Client: A phenylalanine stands out from one helix of this site, with acidic residues close by. The target is the MPN domain of eukaryotic translation initiation factor 3 subunit F-2, from Drosophila sechellia.

Its sequence is: VFLKPLVLFQIIDAYDRRPKGDNQVMGTLLGRTKEDHIEITNCFTVPHKEHSENKRIDLDMAYASEVLELNMFAYPNERVLGWFCTGKSVSRSASLIHDYYVRECGERQPLHLLVDASLKNQRLSTRLYCAVEMG

The starting design, a 68-residue minibinder, is: SLAALLKMLRISKADYRKYRRQLSKAERALYAAPKDPAIREAYVYYLMKFNDFIMDAIRPYFKRVFGN

Predicted structure:
């Protein structure tokens, strides 16, 4: 699996700008499947609500579908690959979110990327990504 | 941090704020009215401009670092 540097930028950017009540950012991964690997080439954030009473996380799936259509229109060679979050380990809600992405991915199991955006170094030490893309 | 990333990519804060503000405005409008054709068109336009702007900075950075 190869992650393009633009995607890391987008995740770090979204995390830095997250609403003041939010502890994480969540969203959709886009890209291409090649013969011997997967390239994650784009992403977008999806609004979510955290319910402290029952510890559920609700993604706005209807909005996610609308934004997905627009992203695929803008970049017609990209398809849904899965989803990401910047939080800790997945909760019970992750299973429901996964099921949504199963429907969007169609042919395969969606990827789930956990990004620790609080790490000191999400820097573009993704030099390997750029080299692979150019090769 | 975002500030460190902008510096590393040699992106001016003014240019970043310009493109980010334009896209963020389109995103807020889209959230409020996701089916409006004009709003959807504006979102796509500013999405592509923002991403192109970032990619235009990423490619030279990797050439400097990897010498290619």
């Amino acid at each position: 699996v190869f992650l393009k540097p633009l995607v890391l930028f987008q995740i770090i950017d979204a995390y830095d700008r997250r609403p003041k009540g939010d502890n994480q950012v969540m969203g959709t991964l886009l890209g291409r499947t090649k013969e011997d690997h997967i390239e994650i080439t784009n992403c977008f954030t999806v609004p979510h609500k955290e319910h402290s009473e029952n510890k559920r996380i609700d993604l706005d799936m209807a909005y996610a579908s609308e934004v997905l259509e627009l992203n695929m229109f803008a970049y017609p060679n990209e398809r849904v690959l899965g989803w990401f979050c910047t939080g800790k380990s997945v909760s019970r809600s992750a299973s429901l979110i996964h099921d949504y992405y199963v429907r969007e991915c169609g042919e395969r199991q969606p990827l789930h990327l956990l990004v620790d955006a609080s790490l000191k170094n999400q820097r573009l030490s993704t030099r390997l990504y750029c080299a692979v893309e150019m090769g | 941090s975002l500030a460190a990333l902008l510096k590393m990519l040699r992106i001016s804060k003014a240019d970043y704020r310009k493109y980010r503000r334009q896209l963020s405005k389109a995103e807020r409008a889209l959230y409020a009215a996701p089916k409006d054709p004009a709003i959807r068109e504006a979102y796509v336009y500013y999405l592509m401009k923002f991403n192109d702007f970032i990619m235009d900075a990423i490619r030279p950075y990797f050439k400097r670092v990897f010498g290619n």

How do the two fit together?

Consultant: All structures and outcomes here come from computer predictions, with nothing measured at the bench. The binder's three helices gather around that phenylalanine, the target's Phe9, and its neighbours Pro5, Leu6 and Asp13. The middle of the binder chain covers another target helix, from Tyr63 to Ala74.

Client: The first step puts glycine in place of Ser1, at the binder's tip. What happens?

Consultant: The modelled interface improves, and Gly1 enters the running best. Serine only grazes the target's Ile12, while glycine grazes both Ile12 and Leu119. A more flexible tip may settle more easily, but such faint contacts explain little.

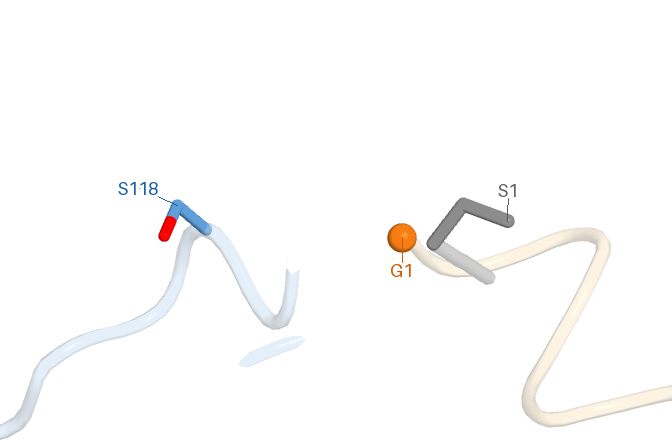
Glycine in place of Ser1 near the target's Ser118, with the old residue gray, the new one orange and the target blue. Throughout, dashed lines are the polar contacts of just the one model drawn; the text goes by what most predictions agree on, which may be fewer bonds.

Client: What about histidine in place of Lys35, phenylalanine in place of Tyr43 and tyrosine in place of Phe62?

Consultant: The modelled interface is about the same, so the running best stands. In the binder's loop, His35 still meets the target's Glu66 but lacks lysine's salt bridge. On the third helix, Phe43 keeps the target's Leu70 while losing Val67 and the hydrogen bond to Asn71, and Tyr62 adds the target's Ser125. Either the two polar links are dispensable or new contacts offset them.

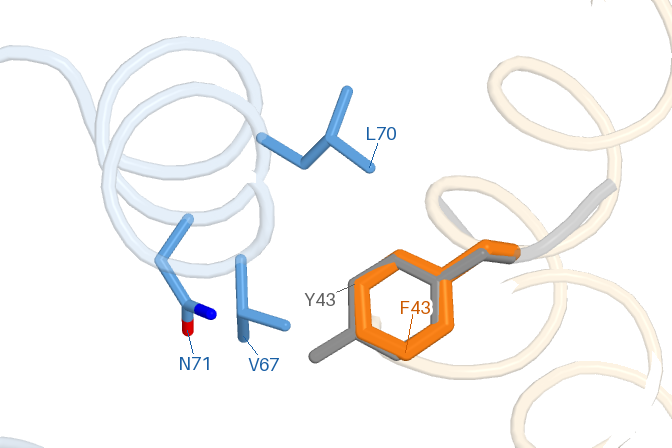
Phenylalanine in place of Tyr43, with the target's Val67, Leu70 and Asn71.

Client: And glutamate in place of Asp15, on the second helix?

Consultant: That leaves the modelled interface essentially unchanged, and it is not kept. The charge is conserved, and neither side chain has a lasting contact with the target.

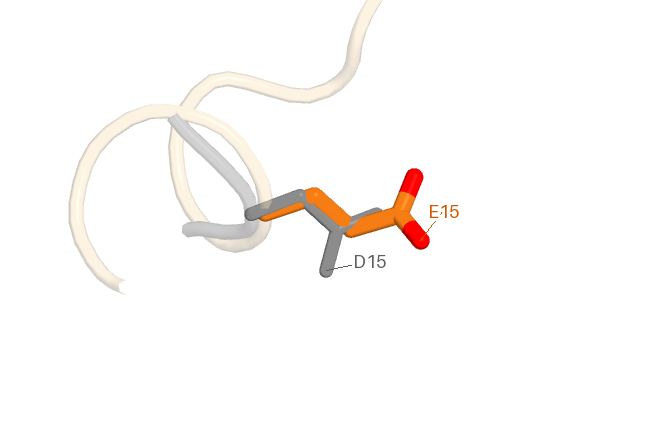
Glutamate in place of Asp15, with no target residue near enough to draw.

Client: Next come asparagine in place of Ala4, tryptophan in place of Leu5 and phenylalanine in place of Ile54.

Consultant: The modelled interface deteriorates sharply. The binder's Asn4 has no steady partner. Its Trp5 and Phe54 both still reach the target's Phe9, though Trp5 trades the target's Ile12 for Leu124. Meanwhile the binder's Leu9 loses Phe9, and its Arg20 loses a salt bridge to the target's Asp13. Two large rings may crowd a patch that suits aliphatic side chains, but no single edit can be blamed.

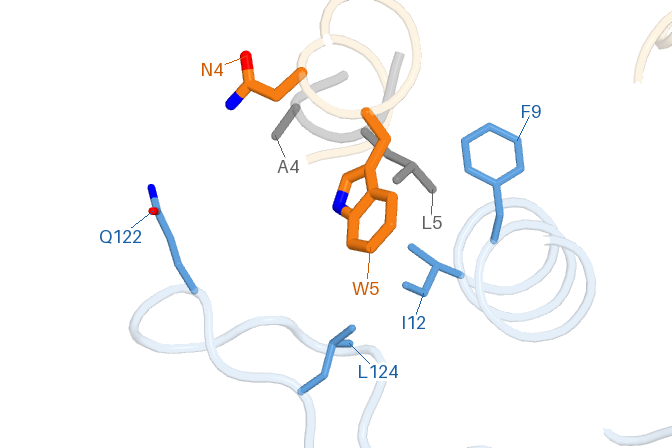
Tryptophan in place of Leu5 and asparagine in place of Ala4, with the target's Phe9, Ile12, Gln122 and Leu124.

Client: How does it go with serine in place of Arg20, phenylalanine in place of Ile58 and threonine in place of Phe62?

Consultant: There is a large deterioration in the modelled interface. On the binder's second helix, Ser20 hydrogen-bonds to the target's Arg17, but the bridge to Asp13 is gone. The binder's Phe58 swaps the target's Leu6 for Phe9, while Thr62 stays against the target's Pro5. Both the missing charge pair and the altered packing are plausible causes.

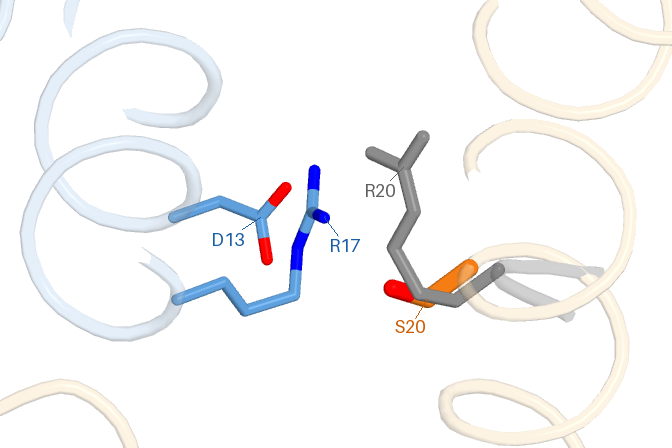
Serine in place of Arg20, with the target's Asp13 and Arg17.

Client: Suppose we have glutamate in place of Ala4, asparagine in place of Asp52 and glutamate in place of Met55.

Consultant: The modelled interface holds level, and none is carried forward. The binder's Glu4 forms a salt bridge with the target's Arg127, and Glu55 forms one with the target's Lys4 while still touching its Leu6. Binder position 52 stays out of contact. Exposed charge pairs often barely repay the cost of shedding water, which may be the case here.

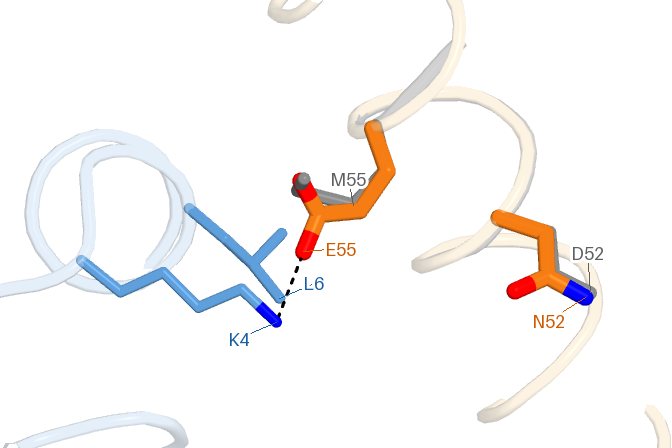
Glutamate in place of Met55 and asparagine in place of Asp52, with the target's Lys4 and Leu6.

Client: What does glutamine in place of Met48 do, on the third helix?

Consultant: It makes no real difference to the modelled interface, so the running best stays. Glutamine covers the target's Ala74 and Tyr75 as methionine does, and adds a hydrogen bond to the Ala74 backbone. This spot seems to accept a long side chain, whether polar or greasy.

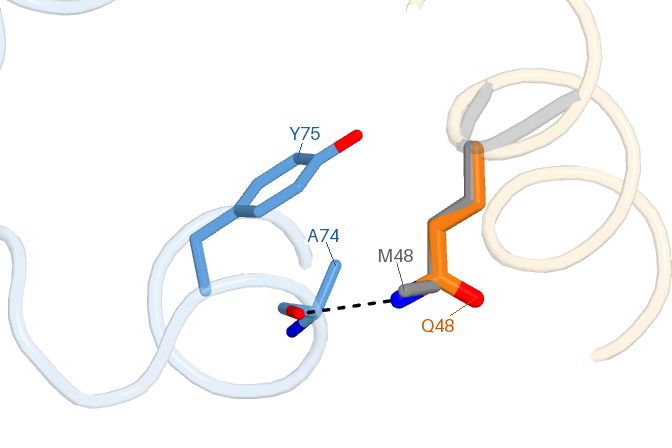
Glutamine in place of Met48, with the target's Ala74 and Tyr75.

Client: And glutamate in place of Ala4, glutamine in place of Arg10 and glutamate in place of Asp15?

Consultant: The modelled interface deteriorates. The binder's Glu4 merely brushes the target's Leu119, Asn121 and Leu124, and the other two positions have no stable contact before or after. The binder becomes more negative, which might suit an acidic site poorly, but the contacts themselves offer no explanation.

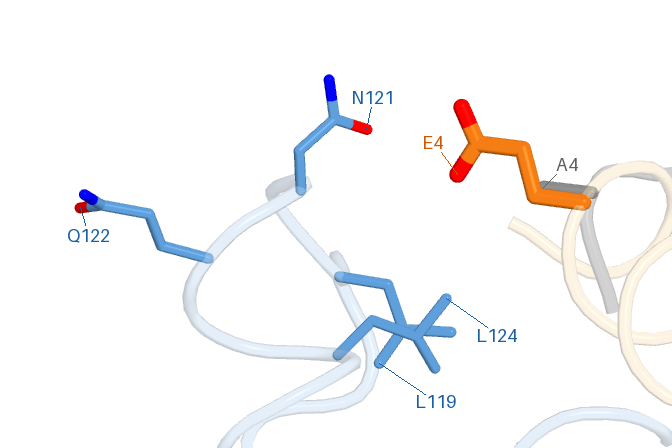
Glutamate in place of Ala4, with the target's Leu119, Asn121, Gln122 and Leu124.

Client: The next step has glutamate in place of Ser24, serine in place of Leu47 and arginine in place of Ile58.

Consultant: With these, the modelled interface deteriorates. The binder's Glu24 gains a salt bridge to the target's Arg17, but the third helix gives up hydrophobic contact. Its Ser47 hardly reaches the target's Tyr75, and Arg58 lets go of the target's Pro5 and Leu6. The lost packing probably outweighs the new charge pair.

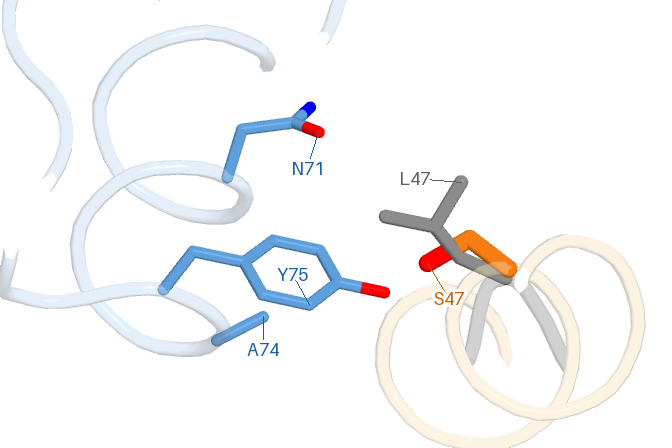
Serine in place of Leu47, with the target's Asn71, Ala74 and Tyr75.

Client: What about phenylalanine in place of Leu30, on the second helix?

Consultant: The modelled interface deteriorates slightly. Leucine rests against the target's Tyr63 and Leu70, and the ring adds Glu66 and Val67. However, the binder's Tyr31 loses the target's Pro47, and Glu66 loses both its contact with the binder's Pro34 and its salt bridge with Lys35. The ring seems to gain room at its neighbours' expense.

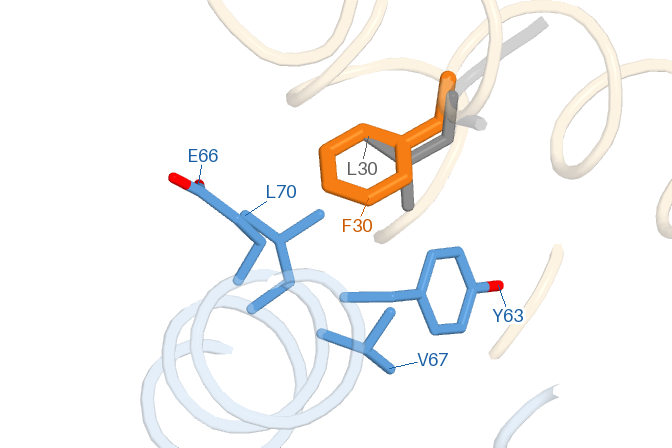
Phenylalanine in place of Leu30, with the target's Tyr63, Glu66, Val67 and Leu70.

Client: Now take glutamine in place of Arg20, valine in place of Tyr31 and histidine in place of Arg40.

Consultant: The modelled interface deteriorates severely. The binder's Gln20 has no salt bridge to the target's Asp13, and His40, on the third helix, lacks arginine's bridges to the target's Glu66 and Glu69. The shorter Val31 keeps the target's Tyr63 but misses Pro47. Losing charge pairs on both target helices is a likely cause, though the edits are not separated.

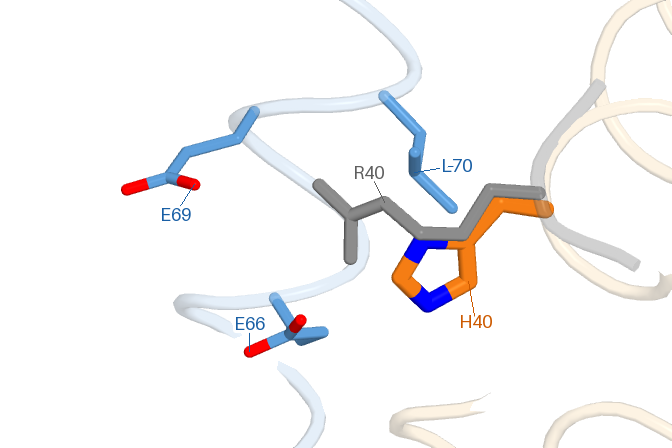
Histidine in place of Arg40, with the target's Glu66, Glu69 and Leu70.

Client: How about arginine in place of Tyr43?

Consultant: Little changes in the modelled interface, and tyrosine stays. Arginine loses the target's Val67 but still lies against Leu70 and hydrogen-bonds to Asn71. Its long stem and polar tip apparently do much the same job.

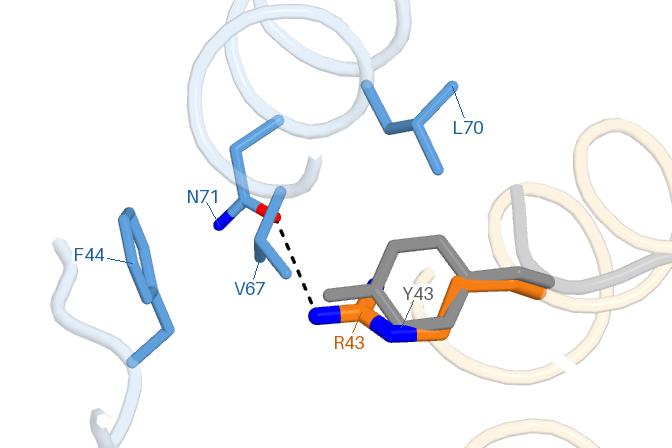
Arginine in place of Tyr43, with the target's Phe44, Val67, Leu70 and Asn71.

Client: And tryptophan in place of Tyr31, on the second helix?

Consultant: The modelled interface comes out about even, so the edit is dropped. The larger ring keeps the target's Tyr63 and loses Pro47, suggesting that extra aromatic surface has little to offer here.

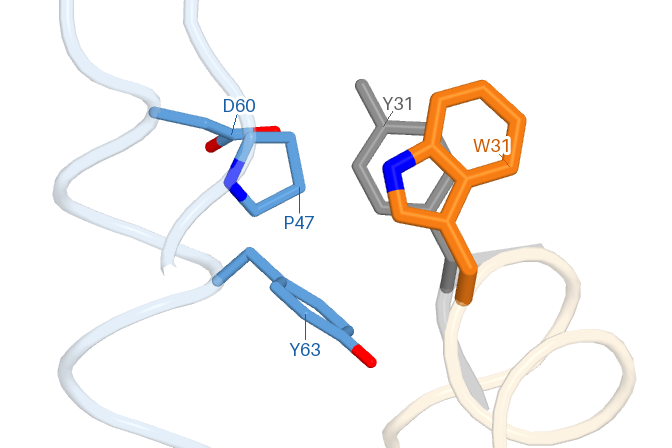
Tryptophan in place of Tyr31, with the target's Pro47, Asp60 and Tyr63.

Client: What if it is arginine in place of Tyr31?

Consultant: Again the modelled interface is steady, and the running best stands. Arginine touches the target's Pro47 and Tyr63, just as tyrosine does. An aromatic ring appears to be optional at this position.

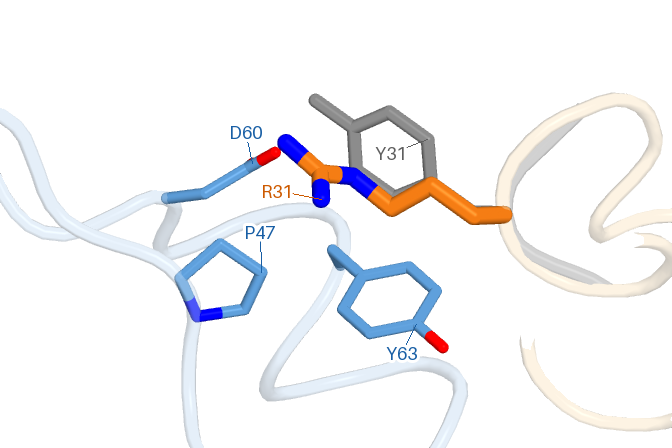
Arginine in place of Tyr31, with the target's Pro47, Asp60 and Tyr63.

Client: What follows from isoleucine in place of Asn51, on the third helix?

Consultant: No appreciable change in the modelled interface, so asparagine remains. Isoleucine forfeits hydrogen bonds to the target's Gln10 and Tyr75 but nestles against its Leu6 and Tyr75. The binder's tip also gains hydrogen bonds to the target's Leu119 and Asn121, so gains and losses may cancel.

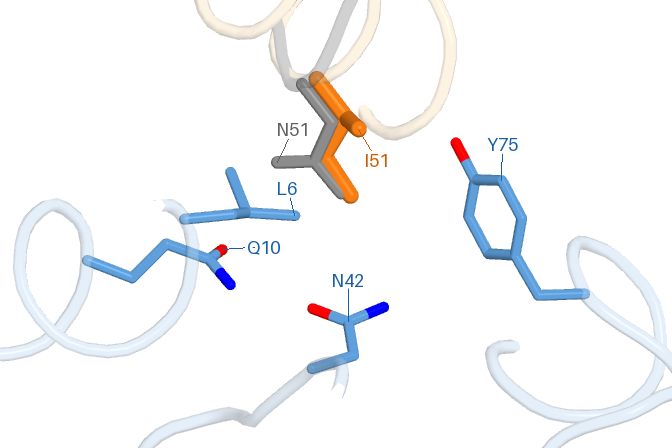
Isoleucine in place of Asn51, with the target's Leu6, Gln10, Asn42 and Tyr75.

Client: Next are isoleucine in place of the binder's Leu6, glutamine in place of Met48 and histidine in place of Phe62.

Consultant: The modelled interface improves slightly, and all three join the running best. The binder's Gln48 again bonds to the backbone of the target's Ala74, while Ile6 and His62 lose touch with the target's Phe9 and Pro5, respectively. The binder's Phe66 picks up the target's Tyr129. Glutamine alone is neutral, so the gain seems to involve the other edits, though the contacts do not show how.

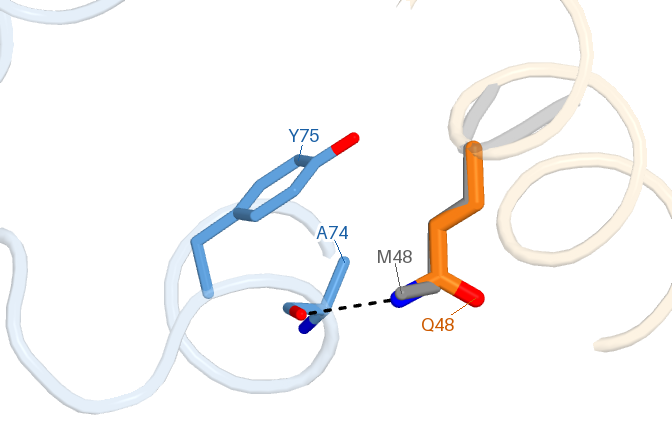
Glutamine in place of Met48, beside the target's Ala74 and Tyr75.

Client: And arginine in place of Pro60, on the third helix?

Consultant: This step improves the modelled interface, and Arg60 is carried forward. Neither residue has a steady target contact, and the binder's Phe66 even loses the target's Tyr129, so the effect looks indirect. Proline lacks the backbone hydrogen a helix uses for bonding, and replacing it may steady the helix. The added positive charge could also matter.

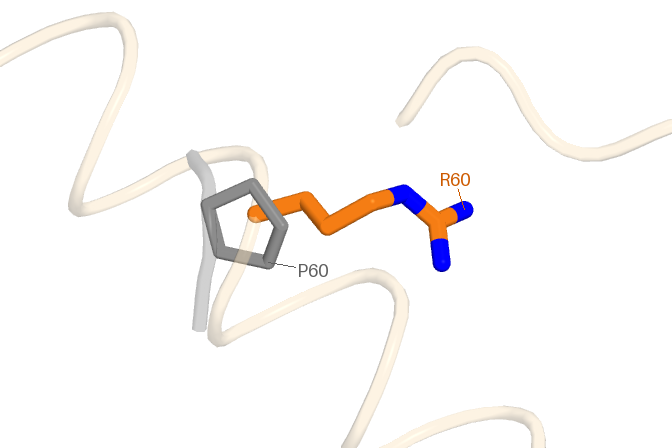
Arginine in place of Pro60, with no target residue close enough to show.

Client: What about leucine in place of Arg40, tryptophan in place of Ile54 and phenylalanine in place of Ile58?

Consultant: The modelled interface deteriorates greatly, and the binder shifts on the target. Its Leu40 meets the target's Phe73, with the bridges to Glu66 and Glu69 gone. Both new rings touch the target's Phe9, which the binder's Leu2 and Ile11 now miss. Crowding there and the lost charge pairs may each contribute.

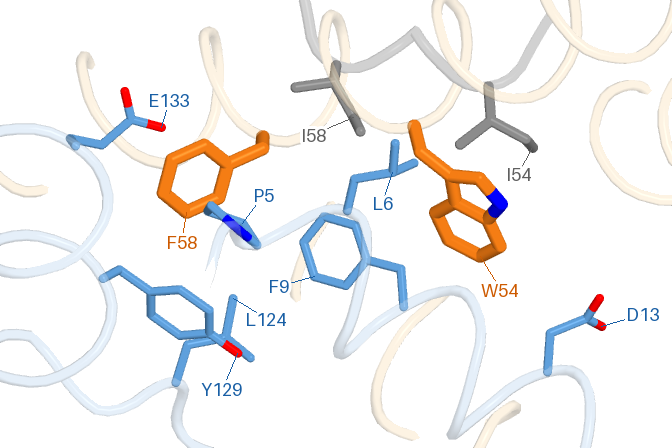
Phenylalanine in place of Ile58 and tryptophan in place of Ile54, with target residues including Pro5, Leu6, Phe9 and Tyr129.

Client: And leucine in place of Ile54?

Consultant: A slight deterioration of the modelled interface follows. Leucine still touches the target's Leu6 and Phe9, but the surroundings adjust. The binder's Ile6 replaces its Ile11 against Phe9, its Asn51 loses the target's Leu6, and its Lys35 no longer rests against the target's Glu66. Since leucine and isoleucine are the same size, branching probably matters here.

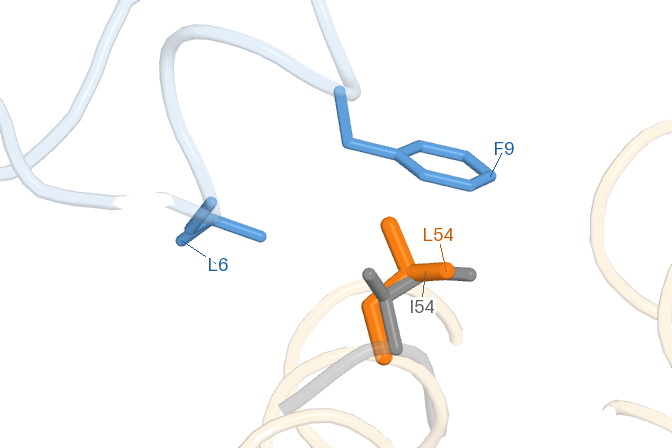
Leucine in place of Ile54, with the target's Leu6 and Phe9.

Client: Which design comes out best overall?

Consultant: The one carrying Gly1, Ile6, Gln48, Arg60 and His62. Its modelled interface is greatly improved over the start and is predicted with confidence.

Its sequence is: GLAALIKMLRISKADYRKYRRQLSKAERALYAAPKDPAIREAYVYYLQKFNDFIMDAIRRYHKRVFGN

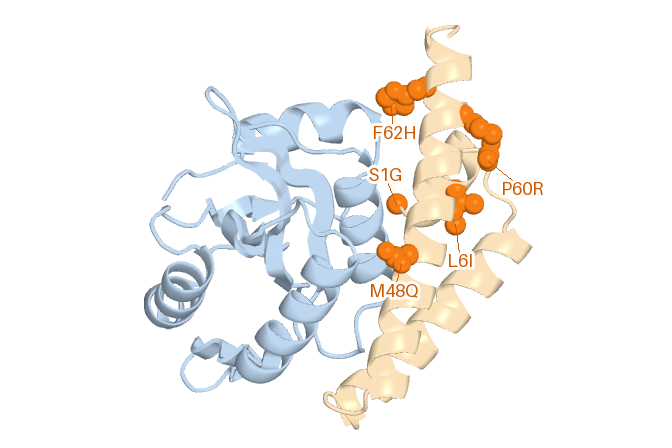
The whole final complex, with the target pale blue, the binder pale orange and the side chains that differ from the start as orange spheres.

Client: So what does this target want from a binder?

Consultant: The predictions favor a close hydrophobic fit around the target's Pro5, Leu6 and Phe9, supplied by the binder's aliphatic Leu2, Leu5, Leu9, Ile11, Ile54 and Ile58, along with Tyr16. They also favor arginine at binder positions 20 and 40, the first facing the target's Asp13 and the second its Glu66 and Glu69. The binder's Leu30, Val44 and Leu47 give nonpolar cover between the target's Tyr63 and Tyr75. Much of this rests on contacts and combined edits, though single edits show mild preferences for Leu30 and Ile54.

Binder positions 31, 43, 48 and 51 tolerate quite different chemistry. Outside the main contacts, the predictions prefer glycine at the tip and arginine over proline at position 60. They argue against crowding the target's Phe9 with large rings, removing the arginines that pair with its acidic residues, or giving up hydrophobic packing for a new salt bridge.